# Design review: a minibinder against a Saccharothrix I36 protein

The target was a peptidase inhibitor family I36 protein from Saccharothrix.

Target sequence: MKAVRTALCAVFAVLALTASTASTAHASAAPEPTCAVLAPYDFECVFVGVVKGRVFLDPVAQRATTQVYLGHSLFGWQKVAEATWPRSRVQAATCGTAFNHTACLYTDFNWSERFVSLRATYDEREIGNWRFTW

Starting binder: MSLEEQAAELERRLDRLESEMREIVDSAREQARARGIDNGTWANIAPFISPEQMERYSRLLGEFVWAYVELGRVKARLA

Co-folded model of the target and the binder:
């Protein structure tokens, strides 16, 4: 979920601030990734030009597959992680290492509302997020 | 330095970093091709990247990510 509220939204009703959203006033927003729906239930985002996340959904088997790649569209991609998750898995992390760097894709699955939120990190730095619906 | 000048410098830095990474990859592709490996996928060319050039690639990649993120921050402030 994109946090657009700042700490300046805080009033003397502190519980309302802590219950809604919180963002630092000058926390750098990660650049918007380049994302595409490659086929029904097959989603891809490229974060900061060098990290690729893919999510495949199998609605019949009620499973999802997540993949992480390091590389570049011009130099090619090396898959560094892959995992498969049952429908019951709401939050998942898929992490891999290559070139002495670690990329992680964090996915929040909501099968009932038919969306998946992706968040990527590179050496623990957030490098973008996106949401797909199906 | 102005935000416009900062963005332009970061863009030039990204271009230089990309070119340096490409040189490493292209050199490995040429070596692989000379040995009959004409499919230039990363898995096929990585054995032709020396340890020194792999370390250099690792540093370039980290700098690329940093500069990419910083450019995004500068552009957000310009908007």
């Amino acid at each position: 979920m994109k946090a657009v509220r700042t700490a300046l939204c805080a009033v003397f009703a502190v519980l309302a601030l802590t219950a809604s959203t919180a963002s630092t006033a000058h926390a750098s927003a990660a650049p918007e990734p380049t994302c595409a729906v490659l086929a029904p239930y097959d989603f891809e985002c490229v974060f900061v030009g060098v990290v690729k996340g893919r999510v495949f959904l199998d609605p019949v088997a009620q499973r999802a597959t997540t993949q992480v790649y390091l590389g570049h569209s011009l130099f090619g991609w090396q898959k560094v992680a892959e995992a498969t998750w049952p429908r019951s898995r709401v939050q998942a992390a898929t992490c891999g290492t290559a070139f002495n760097h670690t990329a992680c894709l964090y996915t929040d699955f909501n099968w009932s509302e038919r969306f998946v939120s992706l968040r990527a990190t590179y050496d623990e730095r957030e490098i973008g997020n996106w949401r797909f619906t199906w | 330095m102005s935000l416009e000048e900062q963005a332009a410098e970061l863009e030039r830095r990204l271009d230089r970093l990309e070119s340096e990474m490409r040189e490493i990859v292209d050199s490995a592709r040429e070596q692989a091709r000379a040995r009959g490996i004409d499919n230039g996928t990363w898995a096929n060319i990585a054995p032709f990247i020396s340890p020194e050039q792999m370390e250099r690639y690792s540093r370039l990649l980290g700098e690329f990510v940093w500069a990419y993120v910083e450019l995004g921050r500068v552009k957000a402030r310009l908007a």

Every structure, and every verdict on whether a substitution strengthened, weakened or preserved binding, was computed rather than measured.

## Helix 3 beside target Phe99 and Pro31

With Ser58 to Asp, the binder was predicted to hold the target less firmly than the starting design, which served as the first template. The serine had hydrogen-bonded to target His101 and to the backbone of target Phe99. Aspartate kept the bonds to His101 but only rested against Phe99, and binder Leu61 traded target His101 for Tyr122. A carboxylate cannot donate a hydrogen bond as a hydroxyl does, which may explain the loss. Ser58 stayed.

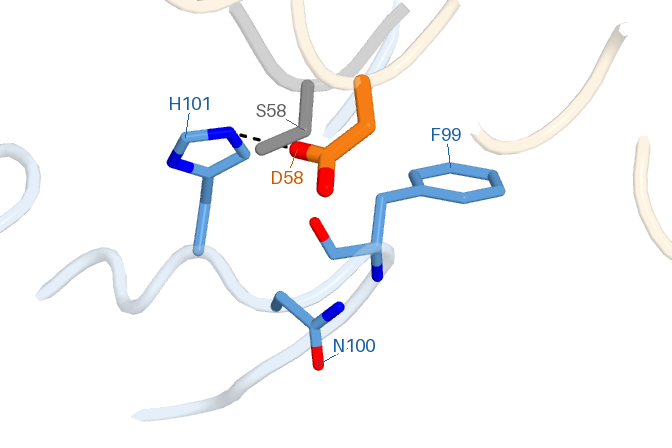
Binder Ser58 to Asp beside target Phe99 and His101, with the old side chain in gray, the new one in orange and target residues in blue. The close-ups each come from a single predicted structure, whose polar contacts are dashed; the text counts only contacts that most of the models share.

As for Tyr68 to Trp, farther along helix 3, the modelled candidate bound more loosely than the template. Tyrosine had lain against target Pro31 and Val48, and tryptophan kept both while also reaching Arg5 and Gly49. These broader contacts did not explain the decline, and Tyr68 was retained.

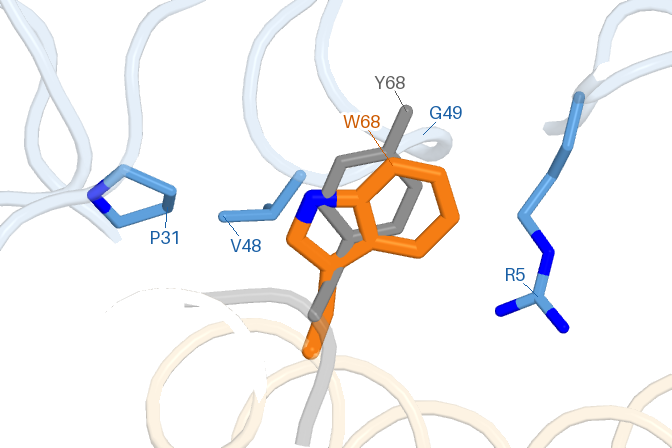
Binder Tyr68 to Trp, with target Arg5, Pro31, Val48 and Gly49.

## Helix 1 and the loop around target Phe75

The next candidate carried Met21 to Tyr, and its computed binding was far weaker than the template's. Methionine had pressed against the ring of target Phe75. With tyrosine, the binder could not be placed reliably, so there were no new contacts to inspect. A rigid aromatic ring may not have fitted where a flexible chain did, and the substitution was dropped.

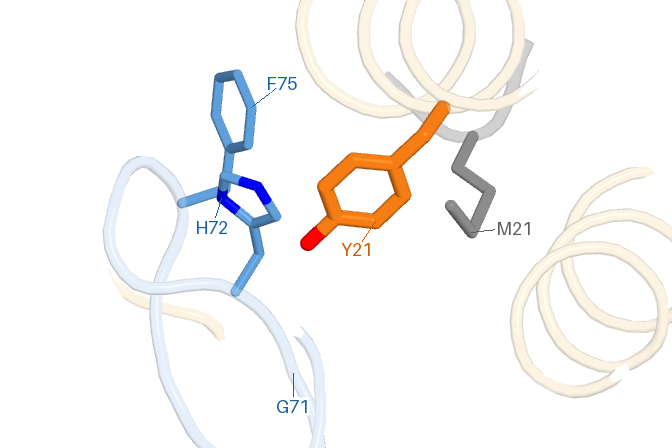
Binder Met21 to Tyr, with target Gly71, His72 and Phe75.

The Val25 to Gly candidate was predicted to bind far worse. Valine, a turn along from Met21, had also met target Phe75, and without it no trustworthy model of the complex emerged. Glycine removes the nonpolar side chain and tends to destabilize helices, either of which could have been responsible. The template kept Val25.

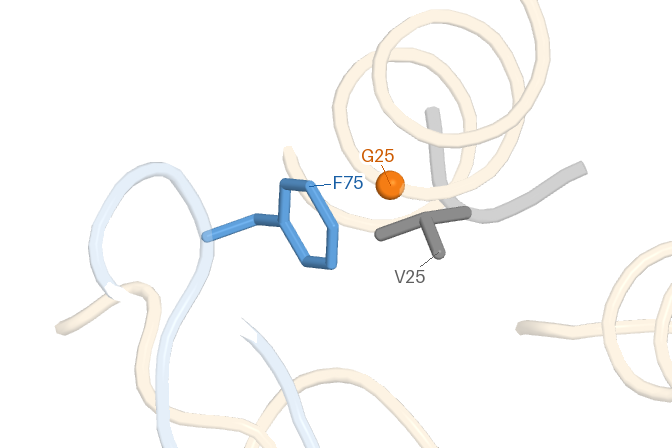
Binder Val25 to Gly, with target Phe75.

After Arg29 to Lys, predicted affinity held about level. Arginine had donated a hydrogen bond to the backbone of target Phe75, whereas the shorter lysine only grazed that residue. The bond therefore seemed dispensable, at least with the positive charge preserved. The template was unchanged.

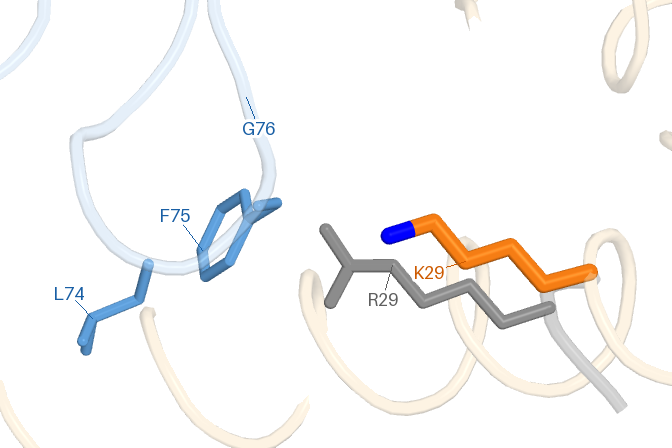
Binder Arg29 to Lys, with target Leu74, Phe75 and Gly76.

## Helix 3 over target Val48 and Val50

Phe64 to Leu probably made a worse binder, according to the prediction. Both side chains touched target Val50. Elsewhere, binder Tyr68 lost target Pro31, while binder Trp42 and Val65 picked up target Gly76 and Val50, respectively. The flat aromatic ring may have seated the helix better than a branched chain could, and Phe64 remained.

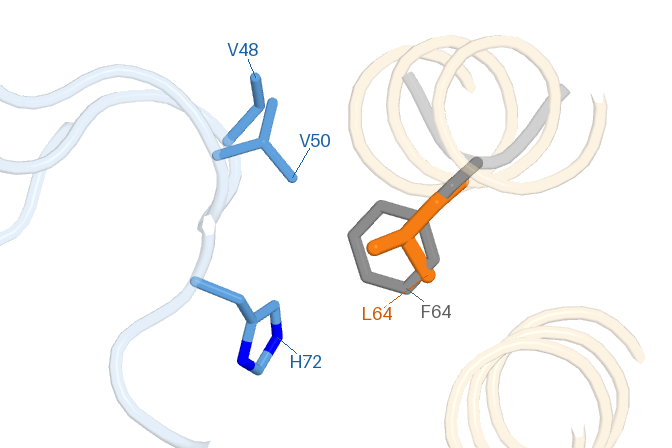
Binder Phe64 to Leu, with target Val48, Val50 and His72.

With Val69 to Leu, the modelled binder held the target more firmly. Valine had leaned on target Arg125, whereas leucine reached Ala30, Pro31, Val48 and Ile127. Binder Leu61 also gained contact with target Tyr122. A modestly longer aliphatic chain apparently bridged the gap to a nonpolar patch, and this candidate became the template.

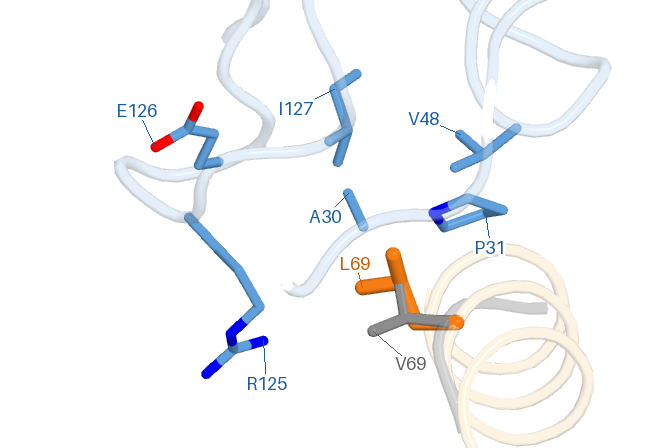
Binder Val69 to Leu, with target Ala30, Pro31, Val48, Arg125 and Ile127.

## Helix 2 against the target strand at Trp77 and Gln78

In the case of Trp42 to Leu, the binder was predicted to bind more tightly than the Leu69 template. Tryptophan had contacted target Gln78 and Phe99. Leucine kept those partners, added Gly76 and Trp77, and formed a hydrogen bond between its own backbone and that of Trp77. Binder Ala43 also settled against target Gln78. The smaller side chain probably let helix 2 approach the strand closely enough for the main chains to meet. Leu42 joined Leu69 in the template.

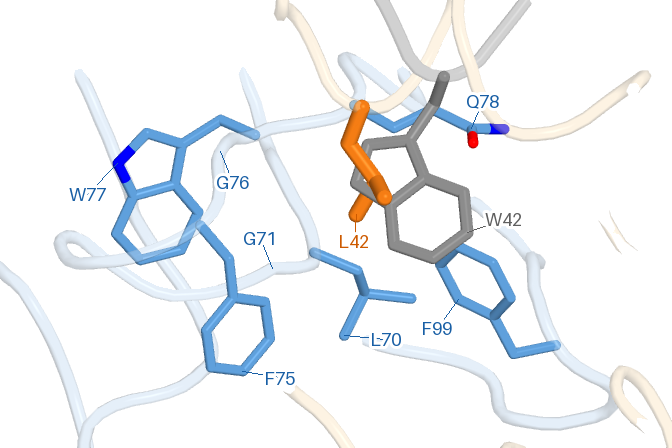
Binder Trp42 to Leu, with target Gly76, Trp77, Gln78 and Phe99.

Ala46 to Thr was assessed next, and its computed binding was on par with the template's. Alanine had scarcely reached target Gln78, while threonine hydrogen-bonded to it, and binder Leu69 picked up target Arg125. The new bond may only have repaid the cost of taking both polar groups away from water. Ala46 was kept.

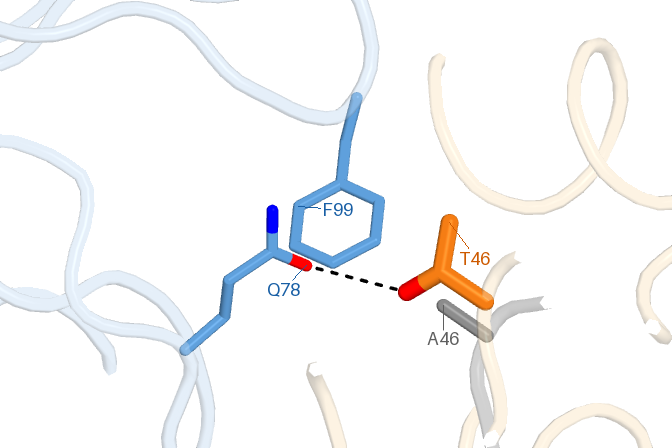
Binder Ala46 to Thr, with target Gln78 and Phe99.

## Helix 3 near target Pro31 and Val50

The Leu69 to Trp candidate bound far worse in the prediction. In the current template, leucine sat among target Pro31, Val48 and Ile127. Tryptophan kept Pro31 but left the other two, lying along Ser28, Ala29 and Ala30 instead, while binder Tyr68 gained target Gly49. The indole was probably too large for the patch, so that the position favored more reach than valine offered but much less bulk than tryptophan. Leu69 stayed.

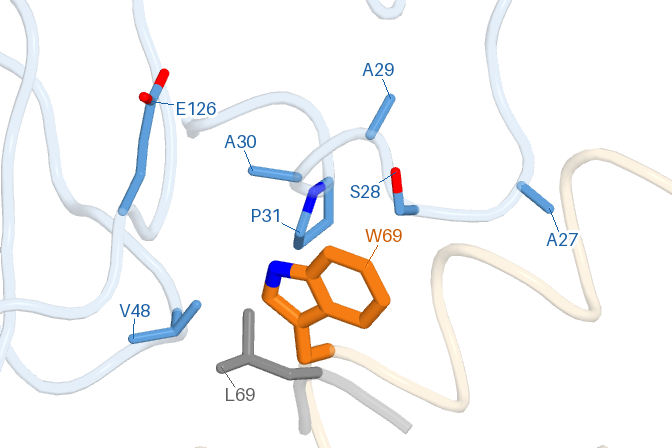
Binder Leu69 to Trp, with target Ser28, Ala29, Ala30, Pro31 and Val48.

Following Phe64 to Tyr, computed affinity remained about the same. The ring still covered target Val50, and it now also touched and hydrogen-bonded to target His72. Taken with the leucine result at this position, that suggested the aromatic ring mattered and the hydroxyl was merely tolerated. The substitution was not carried forward.

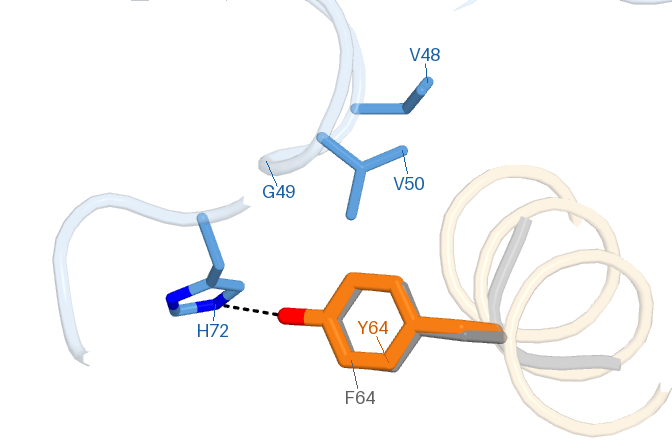
Binder Phe64 to Tyr, with target Val50 and His72.

## Around target His72, Phe75 and Phe99

Glu18 to Ile, in helix 1, was predicted to be a probable step down in binding. Glutamate had both rested against target His72 and hydrogen-bonded to it, whereas isoleucine could only touch the ring. Losing the polar partner for the histidine was a plausible cause, and Glu18 was retained.

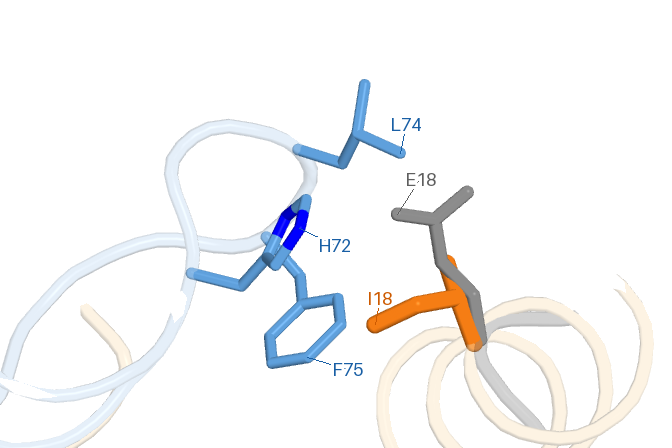
Binder Glu18 to Ile, with target His72, Leu74 and Phe75.

With Tyr57 to Phe, in helix 3, the binder was expected to grip the target more firmly. Either ring contacted target Phe75 and Phe99, so the partners at this position did not change. Nearby, binder Glu18 gained target Leu74, and binder Leu42 gained target Phe75. The tyrosine hydroxyl had made no hydrogen bond to the target, and removing it may have spared the cost of burying a polar group and allowed a closer fit. Phe57 entered the template alongside Leu42 and Leu69.

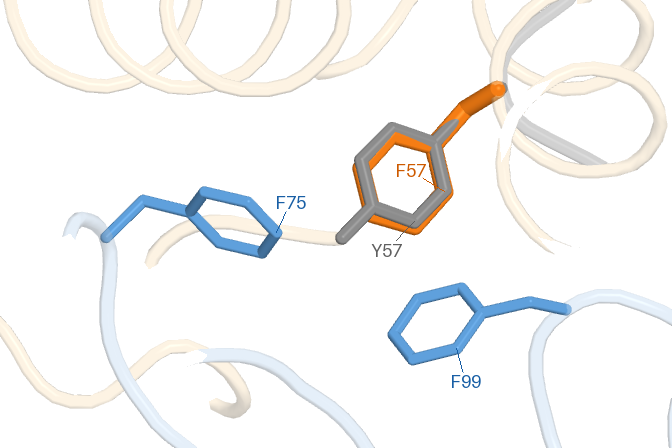
Binder Tyr57 to Phe, with target Phe75 and Phe99.

As for Met21 to Trp, back in helix 1, the modelled candidate bound far more loosely. Tryptophan kept methionine's contact with target Phe75 and extended to Val50 and His72. However, binder Glu18 lost target Leu74, and binder Leu42 lost both target Phe75 and its backbone bond to Trp77. The large ring seemed to wedge the neighboring surfaces apart, in keeping with the poor result for tyrosine here. Met21 stayed.

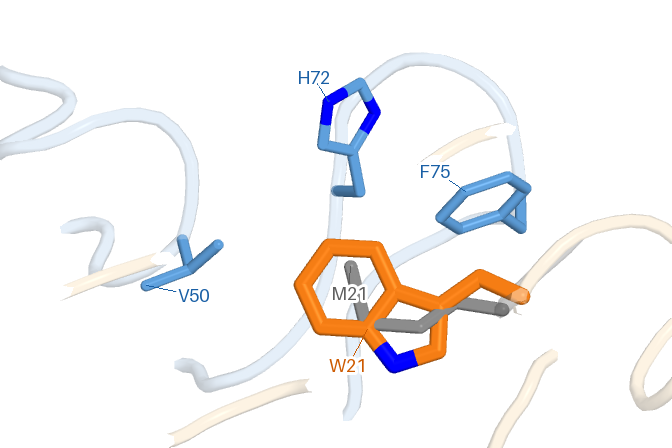
Binder Met21 to Trp, with target Val50, His72 and Phe75.

## Helix 2 at target Gln78

The Ala43 to Val candidate came next, and its predicted binding was weaker than the template's. Valine touched target Gln78 as alanine had, but binder Leu42 lost its backbone bond to target Trp77 and its contact with Phe99. The branched side chain may have held the helix away from the strand, and valine also suits a helix less well than alanine. Ala43 remained.

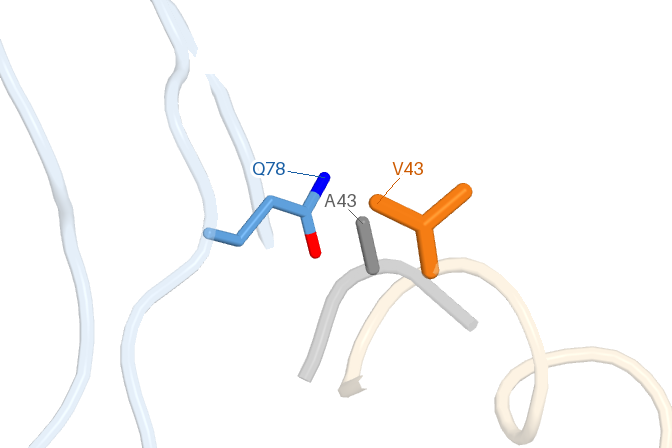
Binder Ala43 to Val, with target Gln78.

## Helix 3 at target His101 and Tyr122

The Leu61 to Met candidate was computed to bind about as well as the template. Leucine had nestled among target Val50, Phe99, His101 and Tyr122, and methionine kept all but Val50. Binder Phe64 gained target His72, while binder Leu69 lost target Ile127 and binder Leu42 lost its backbone bond to Trp77. The site appeared to accept either nonpolar chain, and the result cautioned against treating that backbone bond as decisive by itself. Leu61 was kept.

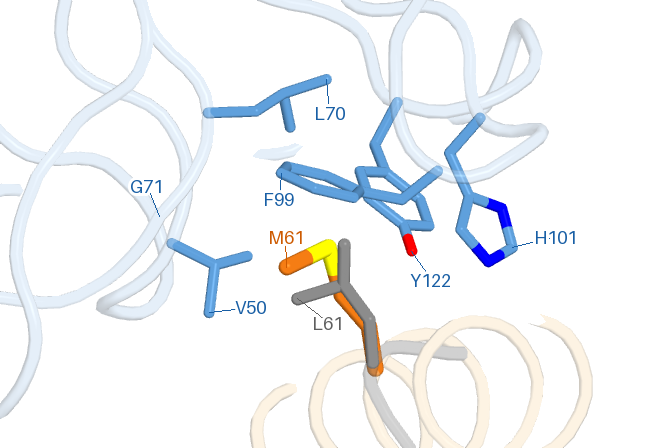
Binder Leu61 to Met, with target Val50, Phe99, His101 and Tyr122.

## The whole interface

The best design combined Trp42 to Leu, Tyr57 to Phe and Val69 to Leu. It was predicted to bind far better than the starting design, and its interface was modelled with confidence.

Final binder: MSLEEQAAELERRLDRLESEMREIVDSAREQARARGIDNGTLANIAPFISPEQMERFSRLLGEFVWAYLELGRVKARLA

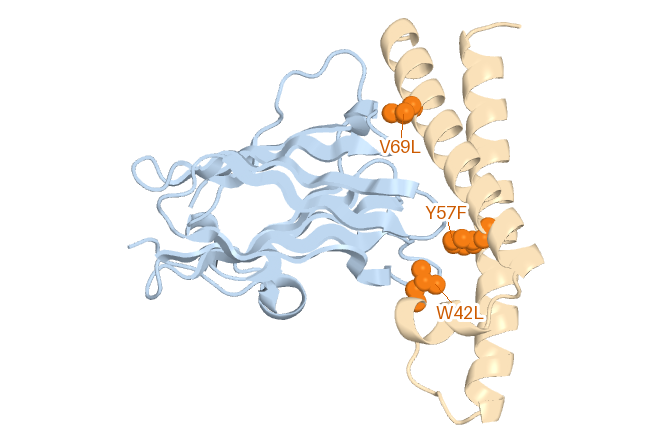
The final complex, with the target in pale blue, the binder in pale orange and the substituted side chains Leu42, Phe57 and Leu69 as orange spheres.

The predictions favored a close nonpolar fit around target Phe75 and Phe99. On the binder, that meant a flexible methionine at 21, valine at 25, leucine at 42 beside a small alanine at 43, and a ring without a hydroxyl at 57. Along the rest of helix 3, they favored leucine or methionine at 61, an aromatic ring at 64 over target Val50, tyrosine rather than tryptophan at 68, and a medium-sized aliphatic chain at 69 facing target Pro31, Val48 and Ile127. The polar binder residues worth preserving were Glu18, paired with target His72, and Ser58, paired with target His101 and the Phe99 backbone. Extra hydrogen bonds from binder positions 46 and 64 brought no clear predicted gain.

The substitutions most to be avoided, by these predictions, were bulky aromatics at 21, tryptophan at 69 and glycine at 25. Side chains sized to their sites generally fared better than larger ones that touched more of the target.